Client: What is the target?

Consultant: It is a PepSY domain-containing protein from Phyllobacteriaceae, possibly just one domain of it. The site spans the end of a helix, strands and nearby loops.

Client: The target sequence is MRQMLIALAATAGFTAAAFAQPPRDARPLSEILATIEASGDVAYFDEVEWDSDGYWEIEYYRADGGKVKIDVDPVSGETRR

The starting antibody Fv is VH: EVQLVESGGGLVQPGGSLRLSCAASGFSINGLGMHWVRQAPGKGLEWVASIVPRTGSTSYADSVKGRFTISADTSKNTAYLQMNSLRAEDTAVYYCARQNDDFSAYWGQGTLVTVSS VL: DIQMTQSPSSLSASVGDRVTITCRASQSVLFLVAWYQQKPGKAPKLLIYSADDLESGVPSRFSGSRSGTDFTLTISSLQPEDFATYYCQQDFSYRWTFGQGTKVEIK

This is the structural model for those sequences.
């Protein structure tokens, strides 16, 4: 993903937390996305972004047209609002 | 004011057919999910079918698959449930519901379907 | 399909009691759980959506919470109009599933 491949470039735009990239002990992004796809009726992912506050920002559309936006802890895989 | 009104319920013999309507007012059904949920006398809520009107995508509970068809007519702002090969266990109050983009939902007041000899 | 295991199936309570009803999802549903109140002969009425968002016009004595796949509806001080059956529902999937319901009765 663009954010993973260019994490150093994104660092200059974010000053709130010192998280230019996910921590070393983070779960793979592919595992996080696979968990969401397993039961979420995902039609497609709209955005997957690393937030310098230390979480993944994930947006996807469901098959019924609903848009879900969640923040995911990269280590635990738990969602926050 | 947002409103969903179900109609078309009634008494029908086993093996018969009914068509339920869910007319929406105060919002468009186009692009939003519409659902049918039923409740047999003295029982809990059971999801029956869903449609995304903009795409025509549908899904059905196993208990009704092959017998029931959900559809939508966006020009009439109405969803439908065609129920064929009705059985006694299909006796229930049938509600329509619409899931909103903020994950709240609107519900109708229900229409009774009785399947009996 | 995602199972929603609701407990208890019934409870008896007095006006003024704090009531808690729990619901466990068989897998992650994120925060996408709703709570409904239903009185005899009436349609379900939405109380809580997205785990803890209070529907407009619903009294503040109702609240929801989430811990992982465990969801709780709380009525902080039960009122006479709160005697009803309550259902949890996941809307993480458009294949909706409901808990079996909890009947709250007068003690």
């Amino acid at each position: 993903m663009r954010q993973m491949l260019i994490a150093l470039a994104a660092t200059a735009g974010f000053t709130a937390a010192a998280f230019a990239q996910p921590p070393r002990d983070a779960r793979p992004l592919s595992e996080i996305l696979a968990t969401i796809e397993a039961s979420g009726d995902v039609a497609y992912f709209d955005e997957v972004e690393w937030d310098s506050d230390g979480y993944w920002e994930i947006e996807y559309y469901r098959a019924d047209g609903g848009k879900v936006k969640i923040d995911v802890d990269p280590v635990s895989g738990e969602t926050r609002r | 004011e947002v409103q969903l009104v179900e109609s078309g319920g009634g008494l029908v013999q086993p093996g018969g057919s009914l068509r339920l309507s869910c007319a929406a007012s105060g919002f468009s059904i186009n692009g939003l999910g519409m659902h049918w949920v039923r409740q047999a006398p003295g029982k809990g809520l059971e999801w029956v079918a869903s449609i995304v009107p903009r795409t025509g995508s549908t899904s059905y509970a196993d208990s009704v698959k092959g017998r029931f068809t959900i559809s939508a007519d966006t020009s009439k702002n109405t969803a439908y449930l065609q129920m064929n090969s009705l059985r006694a266990e299909d006796t229930a109050v049938y509600y329509c519901a619409r899931q909103n983009d903020d994950f709240s939902a609107y519900w109708g007041q229900g229409t009774l379907v009785t399947v009996s000899s | 399909d995602i199972q929603m295991t609701q407990s208890p199936s019934s409870l008896s309570a007095s006006v003024g009691d704090r009531v808690t009803i729990t619901c466990r999802a068989s897998q992650s549903v994120l925060f996408l759980v709703a709570w409904y109140q239903q009185k005899p002969g009436k349609a379900p009425k939405l109380l809580i959506y997205s785990a803890d968002d209070l529907e407009s016009g619903v009294p503040s004595r109702f609240s929801g919470s989430r811990s992982g796949t465990d969801f709780t509806l709380t009525i902080s001080s039960l009122q006479p109009e709160d005697f009803a059956t309550y259902y949890c529902q996941q809307d993480f999937s458009y294949r909706w599933t409901f808990g079996q319901g909890t009947k709250v009765e007068i003690k």

How should I read your answers?

Consultant: All structures and binding changes are computed, with no measurement to confirm them. Numbering is sequential along each chain. Binder residues carry VH or VL, and the rest are the target's. Each round modifies the incumbent, the best design so far.

Client: Can VH Val52Pro + VL Leu30Phe + VL Tyr94Trp out-bind the starting design?

Consultant: No, it is predicted to fall short. Originally VH Val52 rests on Asp64, VL Leu30 on Thr79, and VL Tyr94 on Asp41, Ala63 and Asp64. The variant has no reliable pose, so the cause is unclear.

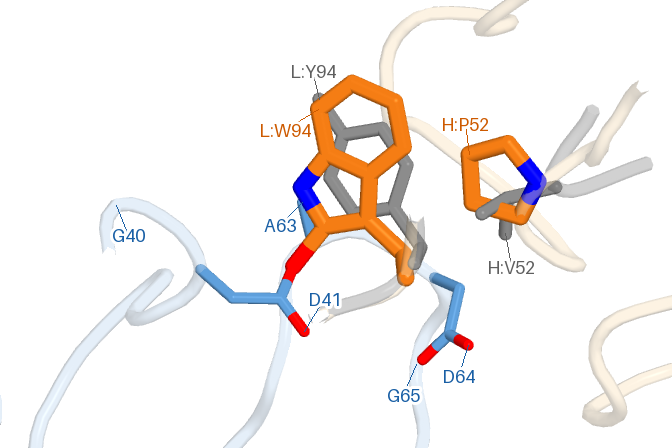
VL Tyr94Trp and VH Val52Pro near Asp41, Ala63 and Asp64, with old side chains gray, new ones orange and target residues blue. Each close-up shows one of several predicted models, with close polar atoms joined by dashes; some don't hold up in repeat predictions, and the text doesn't count them.

Client: Does VH Gln99Glu weaken or strengthen the grip?

Consultant: It weakens the predicted grip. VH Gln99, in CDR-H3, hydrogen-bonds to Arg62. Glutamate might seem a natural partner, but no dependable pose emerges. Nearby Asp64 may repel it.

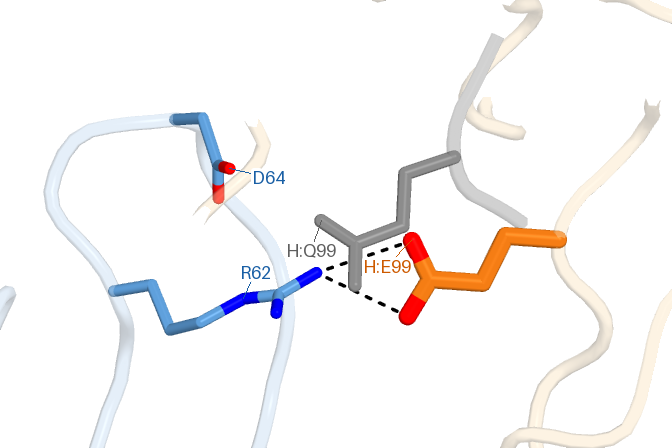
VH Gln99Glu beside Arg62 and Asp64.

Client: Is binding lost with VH Leu32Val + VL Phe92Leu + VL Ser93Tyr?

Consultant: Yes, predicted binding declines. VH Leu32 grazes Asp64, VL Phe92 lies against Ser39 and Gly40, and VL Ser93 hydrogen-bonds to Asp41. The variant's placement is uncertain, and no single replacement can be blamed.

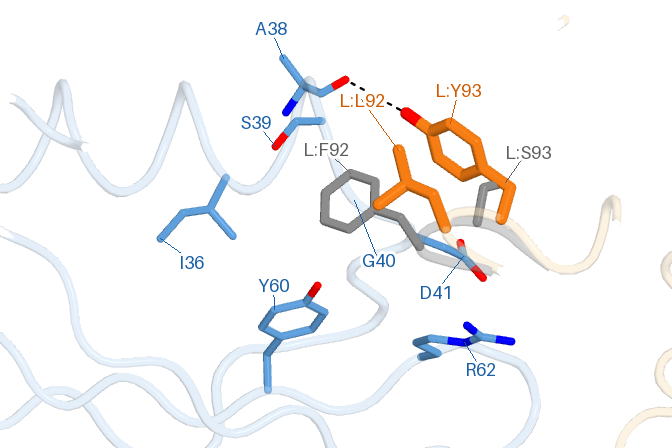
VL Phe92Leu and VL Ser93Tyr near Ser39, Gly40 and Asp41.

Client: How would VL Ser28Leu + VL Phe92Trp change engagement?

Consultant: It weakens modelled engagement. VL Ser28 only brushes Ser39, where VL Phe92 also sits. Two larger side chains may crowd the helix end, though no trustworthy pose shows this.

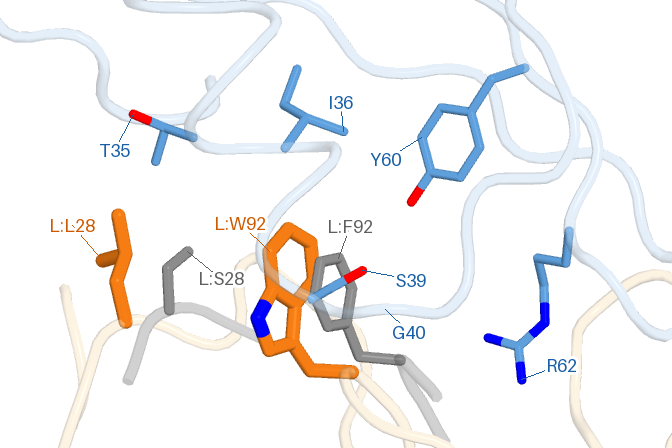
VL Phe92Trp and VL Ser28Leu near Ile36, Ser39 and Gly40.

Client: Classify the effect of VH Gly33Ala + VH Gln99Arg on binding.

Consultant: Greatly increased, by prediction. VH Gly33 hardly reaches Asp64, whereas alanine packs against it and adds a backbone hydrogen bond. VH Arg99 trades glutamine's bond to Arg62 for salt bridges with Asp41 and Asp64, despite lying against the like-charged Arg62. Elsewhere VL Asp91 gains a salt bridge to Arg62, while VL Tyr94 loses its backbone bond to Asp41. A better fit to the acidic loops is plausible, but the credit is shared. Both replacements carry forward.

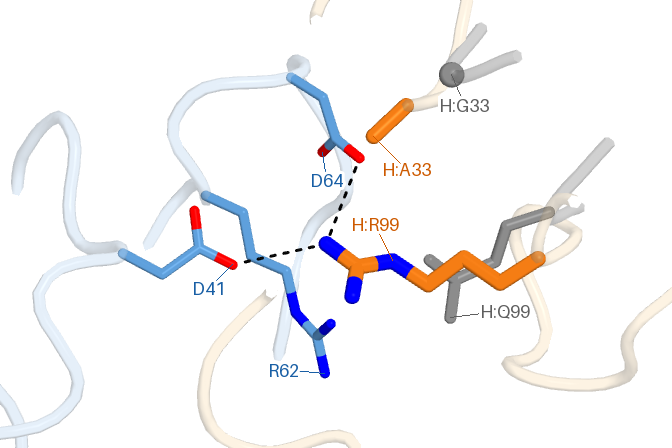
VH Gln99Arg and VH Gly33Ala with Asp41, Arg62 and Asp64.

Client: Can VH Arg99Glu + VL Phe31Tyr + VL Asp52Trp out-bind the incumbent?

Consultant: No, it is predicted to fall far short, without a credible pose. It reverses the charge facing Asp41 and Asp64, removes the VL Asp52 salt bridge to Arg81, and adds a hydroxyl to the ring on Ile70 and Arg81. Any of these could hurt.

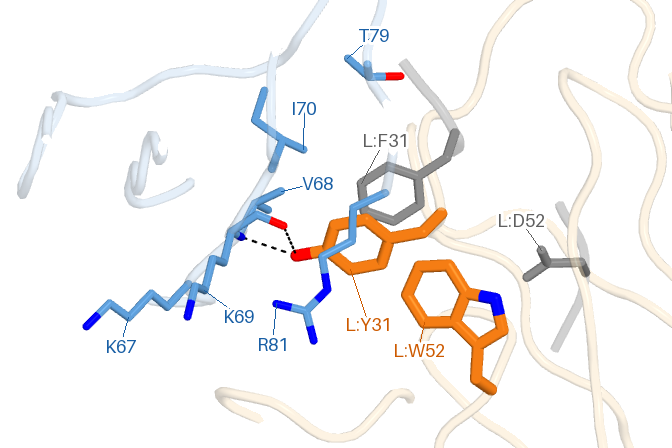
VL Phe31Tyr and VL Asp52Trp near Ile70, Thr79 and Arg81.

Client: Does VH Arg54Phe + VL Leu30Gly weaken or strengthen the grip?

Consultant: It weakens the computed grip sharply. VH Arg54 hydrogen-bonds to the Asp64 backbone, and VL Leu30 nestles against Tyr60, Ile70 and Thr79. The new pose is unresolved, but phenylalanine cannot donate that bond and glycine has no side chain to pack.

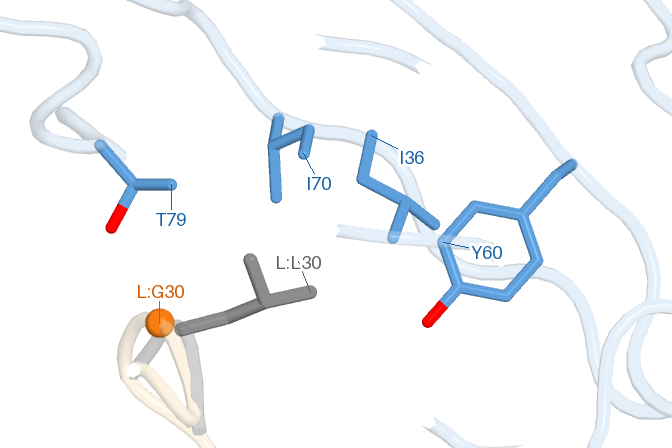
VL Leu30Gly, overlaid on the earlier design's pose, near Tyr60, Ile70 and Thr79.

Client: Is binding lost with VH Leu32Tyr + VL Leu30His + VL Leu32Asp?

Consultant: Yes, predicted binding declines steeply, and no firm pose remains. VH Leu32 rests on Asp64, and VL Leu32 skims Tyr60 and Arg62. Polar groups there and at VL 30 may suit the greasy strand surface poorly.

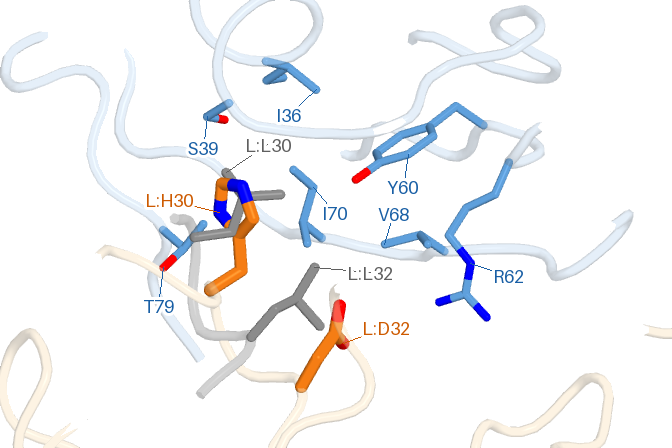
VL Leu30His and VL Leu32Asp near Tyr60, Arg62, Val68 and Ile70.

Client: How would VL Tyr94Leu change engagement?

Consultant: It strengthens predicted engagement. In the incumbent, this CDR-L3 tyrosine merely leans on Asp41. Leucine packs on Asp41 and Asp64 and restores the backbone bond to Asp41, perhaps because a smaller side chain lets the loop settle. VL Ser93 also bonds to Asp41 and VL Arg66 pairs with Glu78, although VH Arg99 loses its Asp41 bridge. The leucine stays.

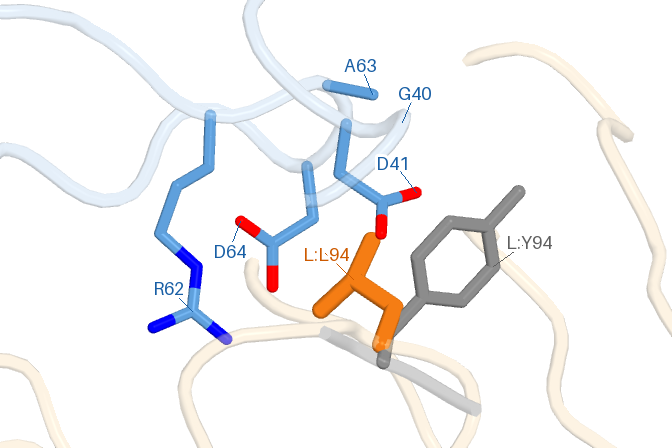
VL Tyr94Leu between Asp41 and Asp64.

Client: Classify the effect of VH Val52Gln + VL Phe31Ala.

Consultant: Greatly decreased, in the model. VH Val52 touches Asp64, and VL Phe31 covers Ile70, Thr79 and Arg81. The variant cannot be placed reliably. Losing that broad ring is a plausible cause, though not an isolated one.

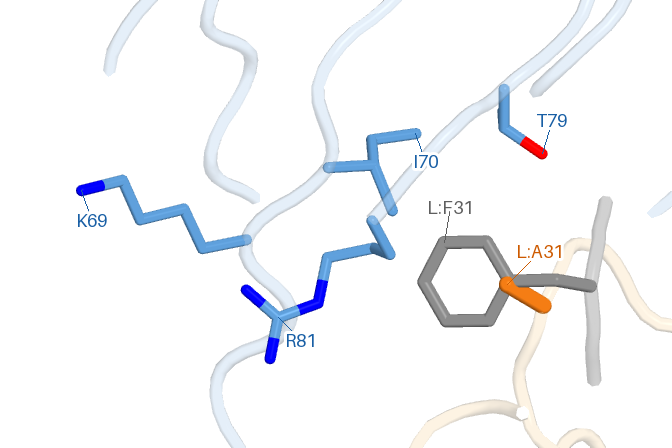
VL Phe31Ala near Ile70, Thr79 and Arg81.

Client: Can VH Ala33Tyr + VL Phe31Arg + VL Ser50Gln out-bind the incumbent?

Consultant: No, it is expected to fall far short, with no convincing pose. VH Ala33 sits against Asp64, and VL Ser50 has a backbone bond to Arg81. Tyrosine may be too bulky, and the new arginine could repel Arg81.

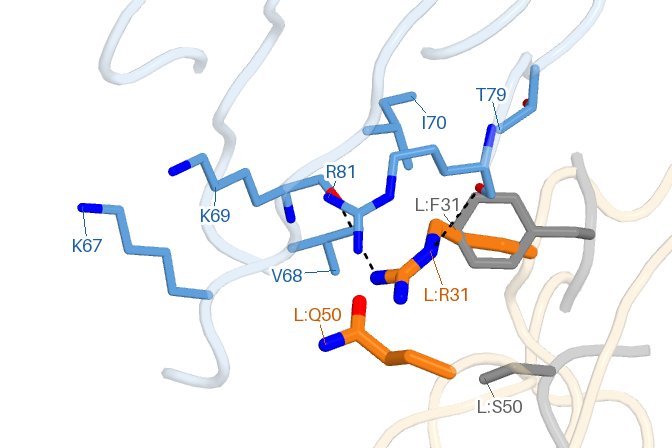
VL Phe31Arg and VL Ser50Gln near Ile70, Thr79 and Arg81.

Client: Does VH Leu32His weaken or strengthen the grip?

Consultant: Neither, the predicted grip is essentially unchanged. Leucine packs on Asp64, while histidine scarcely meets it. VH Arg99 regains its Asp41 bridge as VL Arg66 loses Glu78, among other shifts that may cancel. The incumbent stands.

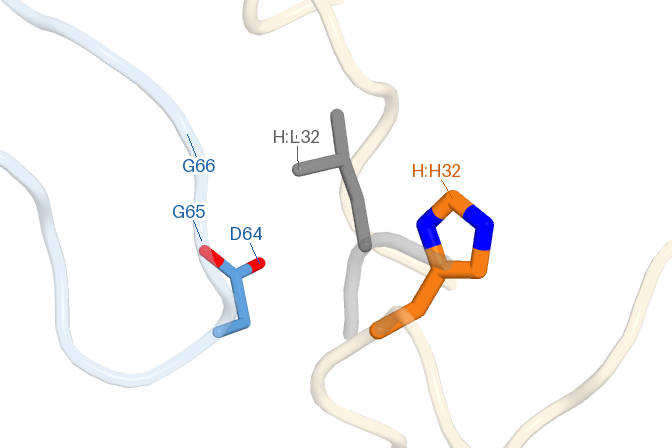
VH Leu32His near Asp64, Gly65 and Gly66.

Client: Is binding lost with VH Ile29Phe + VH Ser57Arg + VH Asn100Glu?

Consultant: No, predicted binding is preserved at about the same level. None of the original residues steadily contacts the target. Only VH Arg57 does afterwards, bridging to Asp41, bonding to the Gly40 backbone and resting on Ala63. Losing the VL Arg66 bridge to Glu78 may offset this. Nothing carries forward.

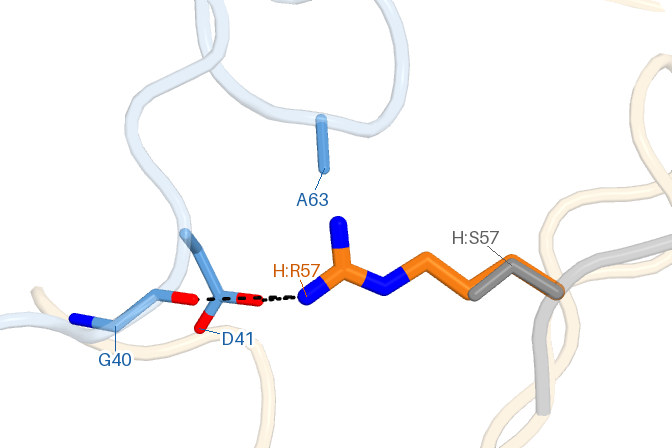
VH Ser57Arg with Gly40, Asp41 and Ala63.

Client: How would VH Val52Tyr + VL Gln27Leu + VL Phe92His change engagement?

Consultant: It greatly weakens modelled engagement. VH Tyr52 adds Ala63 to its Asp64 contact, and VL Leu27 packs on Ser39 where glutamine brushed Ala38. VL His92 swaps phenylalanine's packing on Ile36 and Ala38 for hydrogen bonds around the helix end. Meanwhile VH Ala33 loses its Asp64 bond and VL Arg66 its Glu78 bridge. The new contacts apparently fail to repay those displaced.

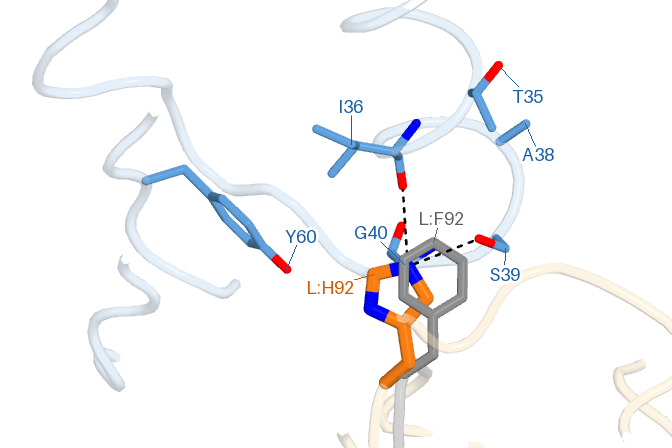
VL Phe92His near Ile36, Ala38, Ser39 and Gly40.

Client: Classify the effect of VH Met34Val + VH Thr55Ser + VH Ser57Arg.

Consultant: Increased, by prediction. VH 34 and 55 make no steady target contact before or after. VH Arg57, in CDR-H2, again reaches Gly40, Asp41 and Ala63, now with no loss elsewhere. Its charge suits Asp41, but the earlier tie suggests its companions matter. All three carry forward.

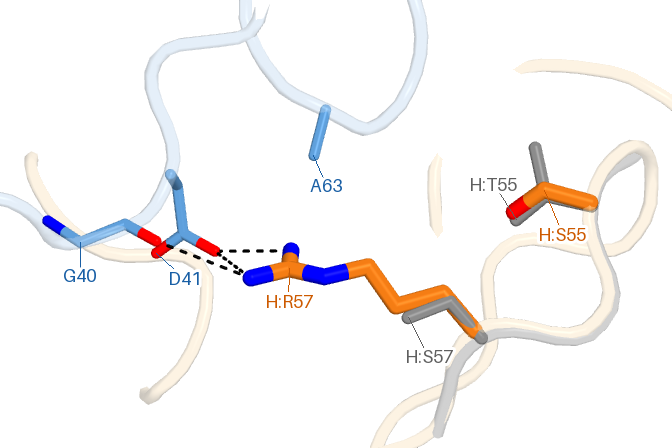
VH Ser57Arg and VH Thr55Ser, shown with Gly40, Asp41 and Ala63.

Client: Can VL Ser28Thr + VL Asp91Gly out-bind the incumbent?

Consultant: No, it is predicted to fall far short. VL 28 only grazes Thr35 either way. VL Gly91 keeps the backbone bond to Arg62 but forfeits the salt bridge, and contacts with Val68, Glu78 and Asp41 lapse elsewhere. The missing carboxylate is the likelier cause.

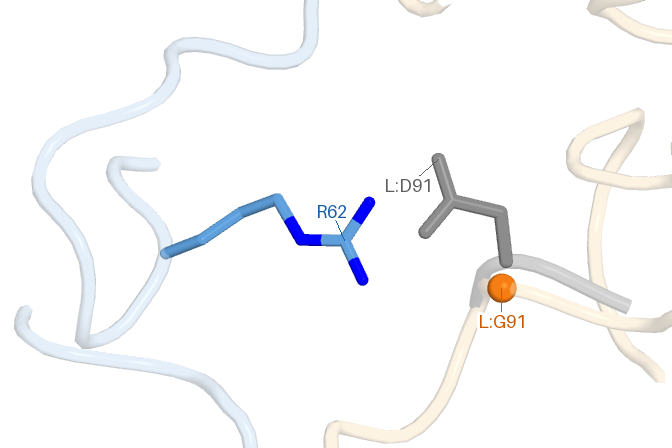
VL Asp91Gly beside Arg62.

Client: Does VL Leu32Arg + VL Asp91Gly + VL Leu94Lys weaken or strengthen the grip?

Consultant: It weakens the predicted grip severely, leaving no assured pose. It replaces the leucines on Val68 and on Asp41 and Asp64, and again removes the acid paired with Arg62. Added positive charge near an unpaired Arg62 may compound the loss.

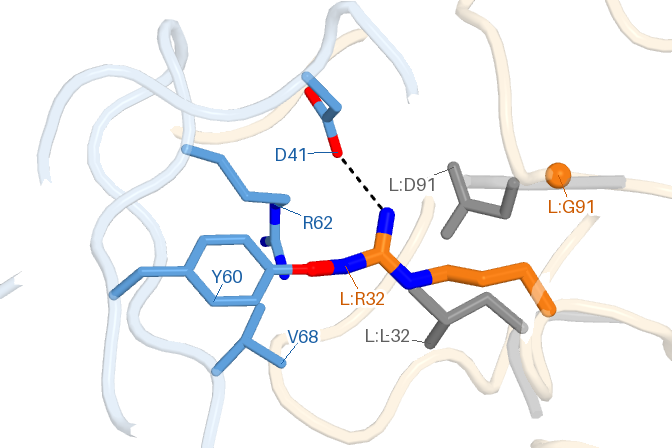
VL Leu32Arg and VL Asp91Gly near Arg62 and Val68.

Client: Which design is best overall?

Consultant: The one from round fifteen is VH: EVQLVESGGGLVQPGGSLRLSCAASGFSINGLAVHWVRQAPGKGLEWVASIVPRSGRTSYADSVKGRFTISADTSKNTAYLQMNSLRAEDTAVYYCARRNDDFSAYWGQGTLVTVSS VL: DIQMTQSPSSLSASVGDRVTITCRASQSVLFLVAWYQQKPGKAPKLLIYSADDLESGVPSRFSGSRSGTDFTLTISSLQPEDFATYYCQQDFSLRWTFGQGTKVEIK

It carries VH Gly33Ala + VH Met34Val + VH Thr55Ser + VH Ser57Arg + VH Gln99Arg + VL Tyr94Leu. Its modelled interface is confident, and it is predicted to bind far better than the start.

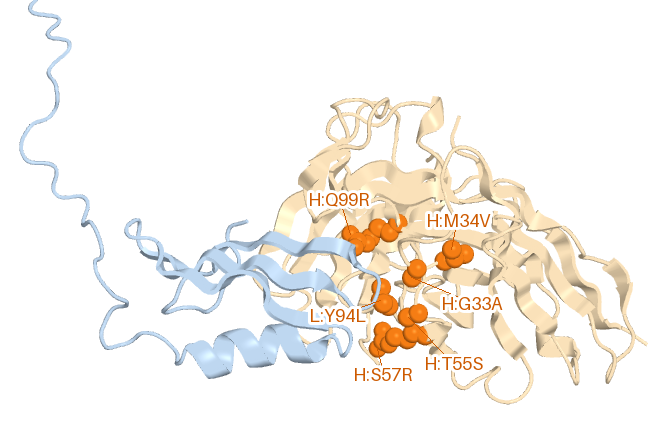
The final complex, with the target pale blue, the binder pale orange and side chains that differ from the start as orange spheres.

Client: What does this target want from a binder?

Consultant: Around Asp41 and Asp64, the predictions favor compact packing and backbone bonds from VH Ala33 and VL Leu94, plus arginine at VH 57. Arginine at VH 99 belongs to the largest gain, although its salt bridges do not persist in the final model.

They favor acids opposite the target's arginines: VL Asp91 for Arg62, and VL Asp52 and Asp53 for Arg81. Framework VL Arg66 complements Glu78. Hydrophobic VL Leu30, Phe31, Leu32 and VH Phe103 cover Tyr60, Val68, Ile70 and Thr79, while VL Phe92 covers the helix end.

They disfavor glutamate at VH 99. With less certainty, since those replacements come in groups, they also disfavor removing the VL 91 acid, adding bulk at VH 33 or 52, and making the hydrophobic VL positions tiny or polar.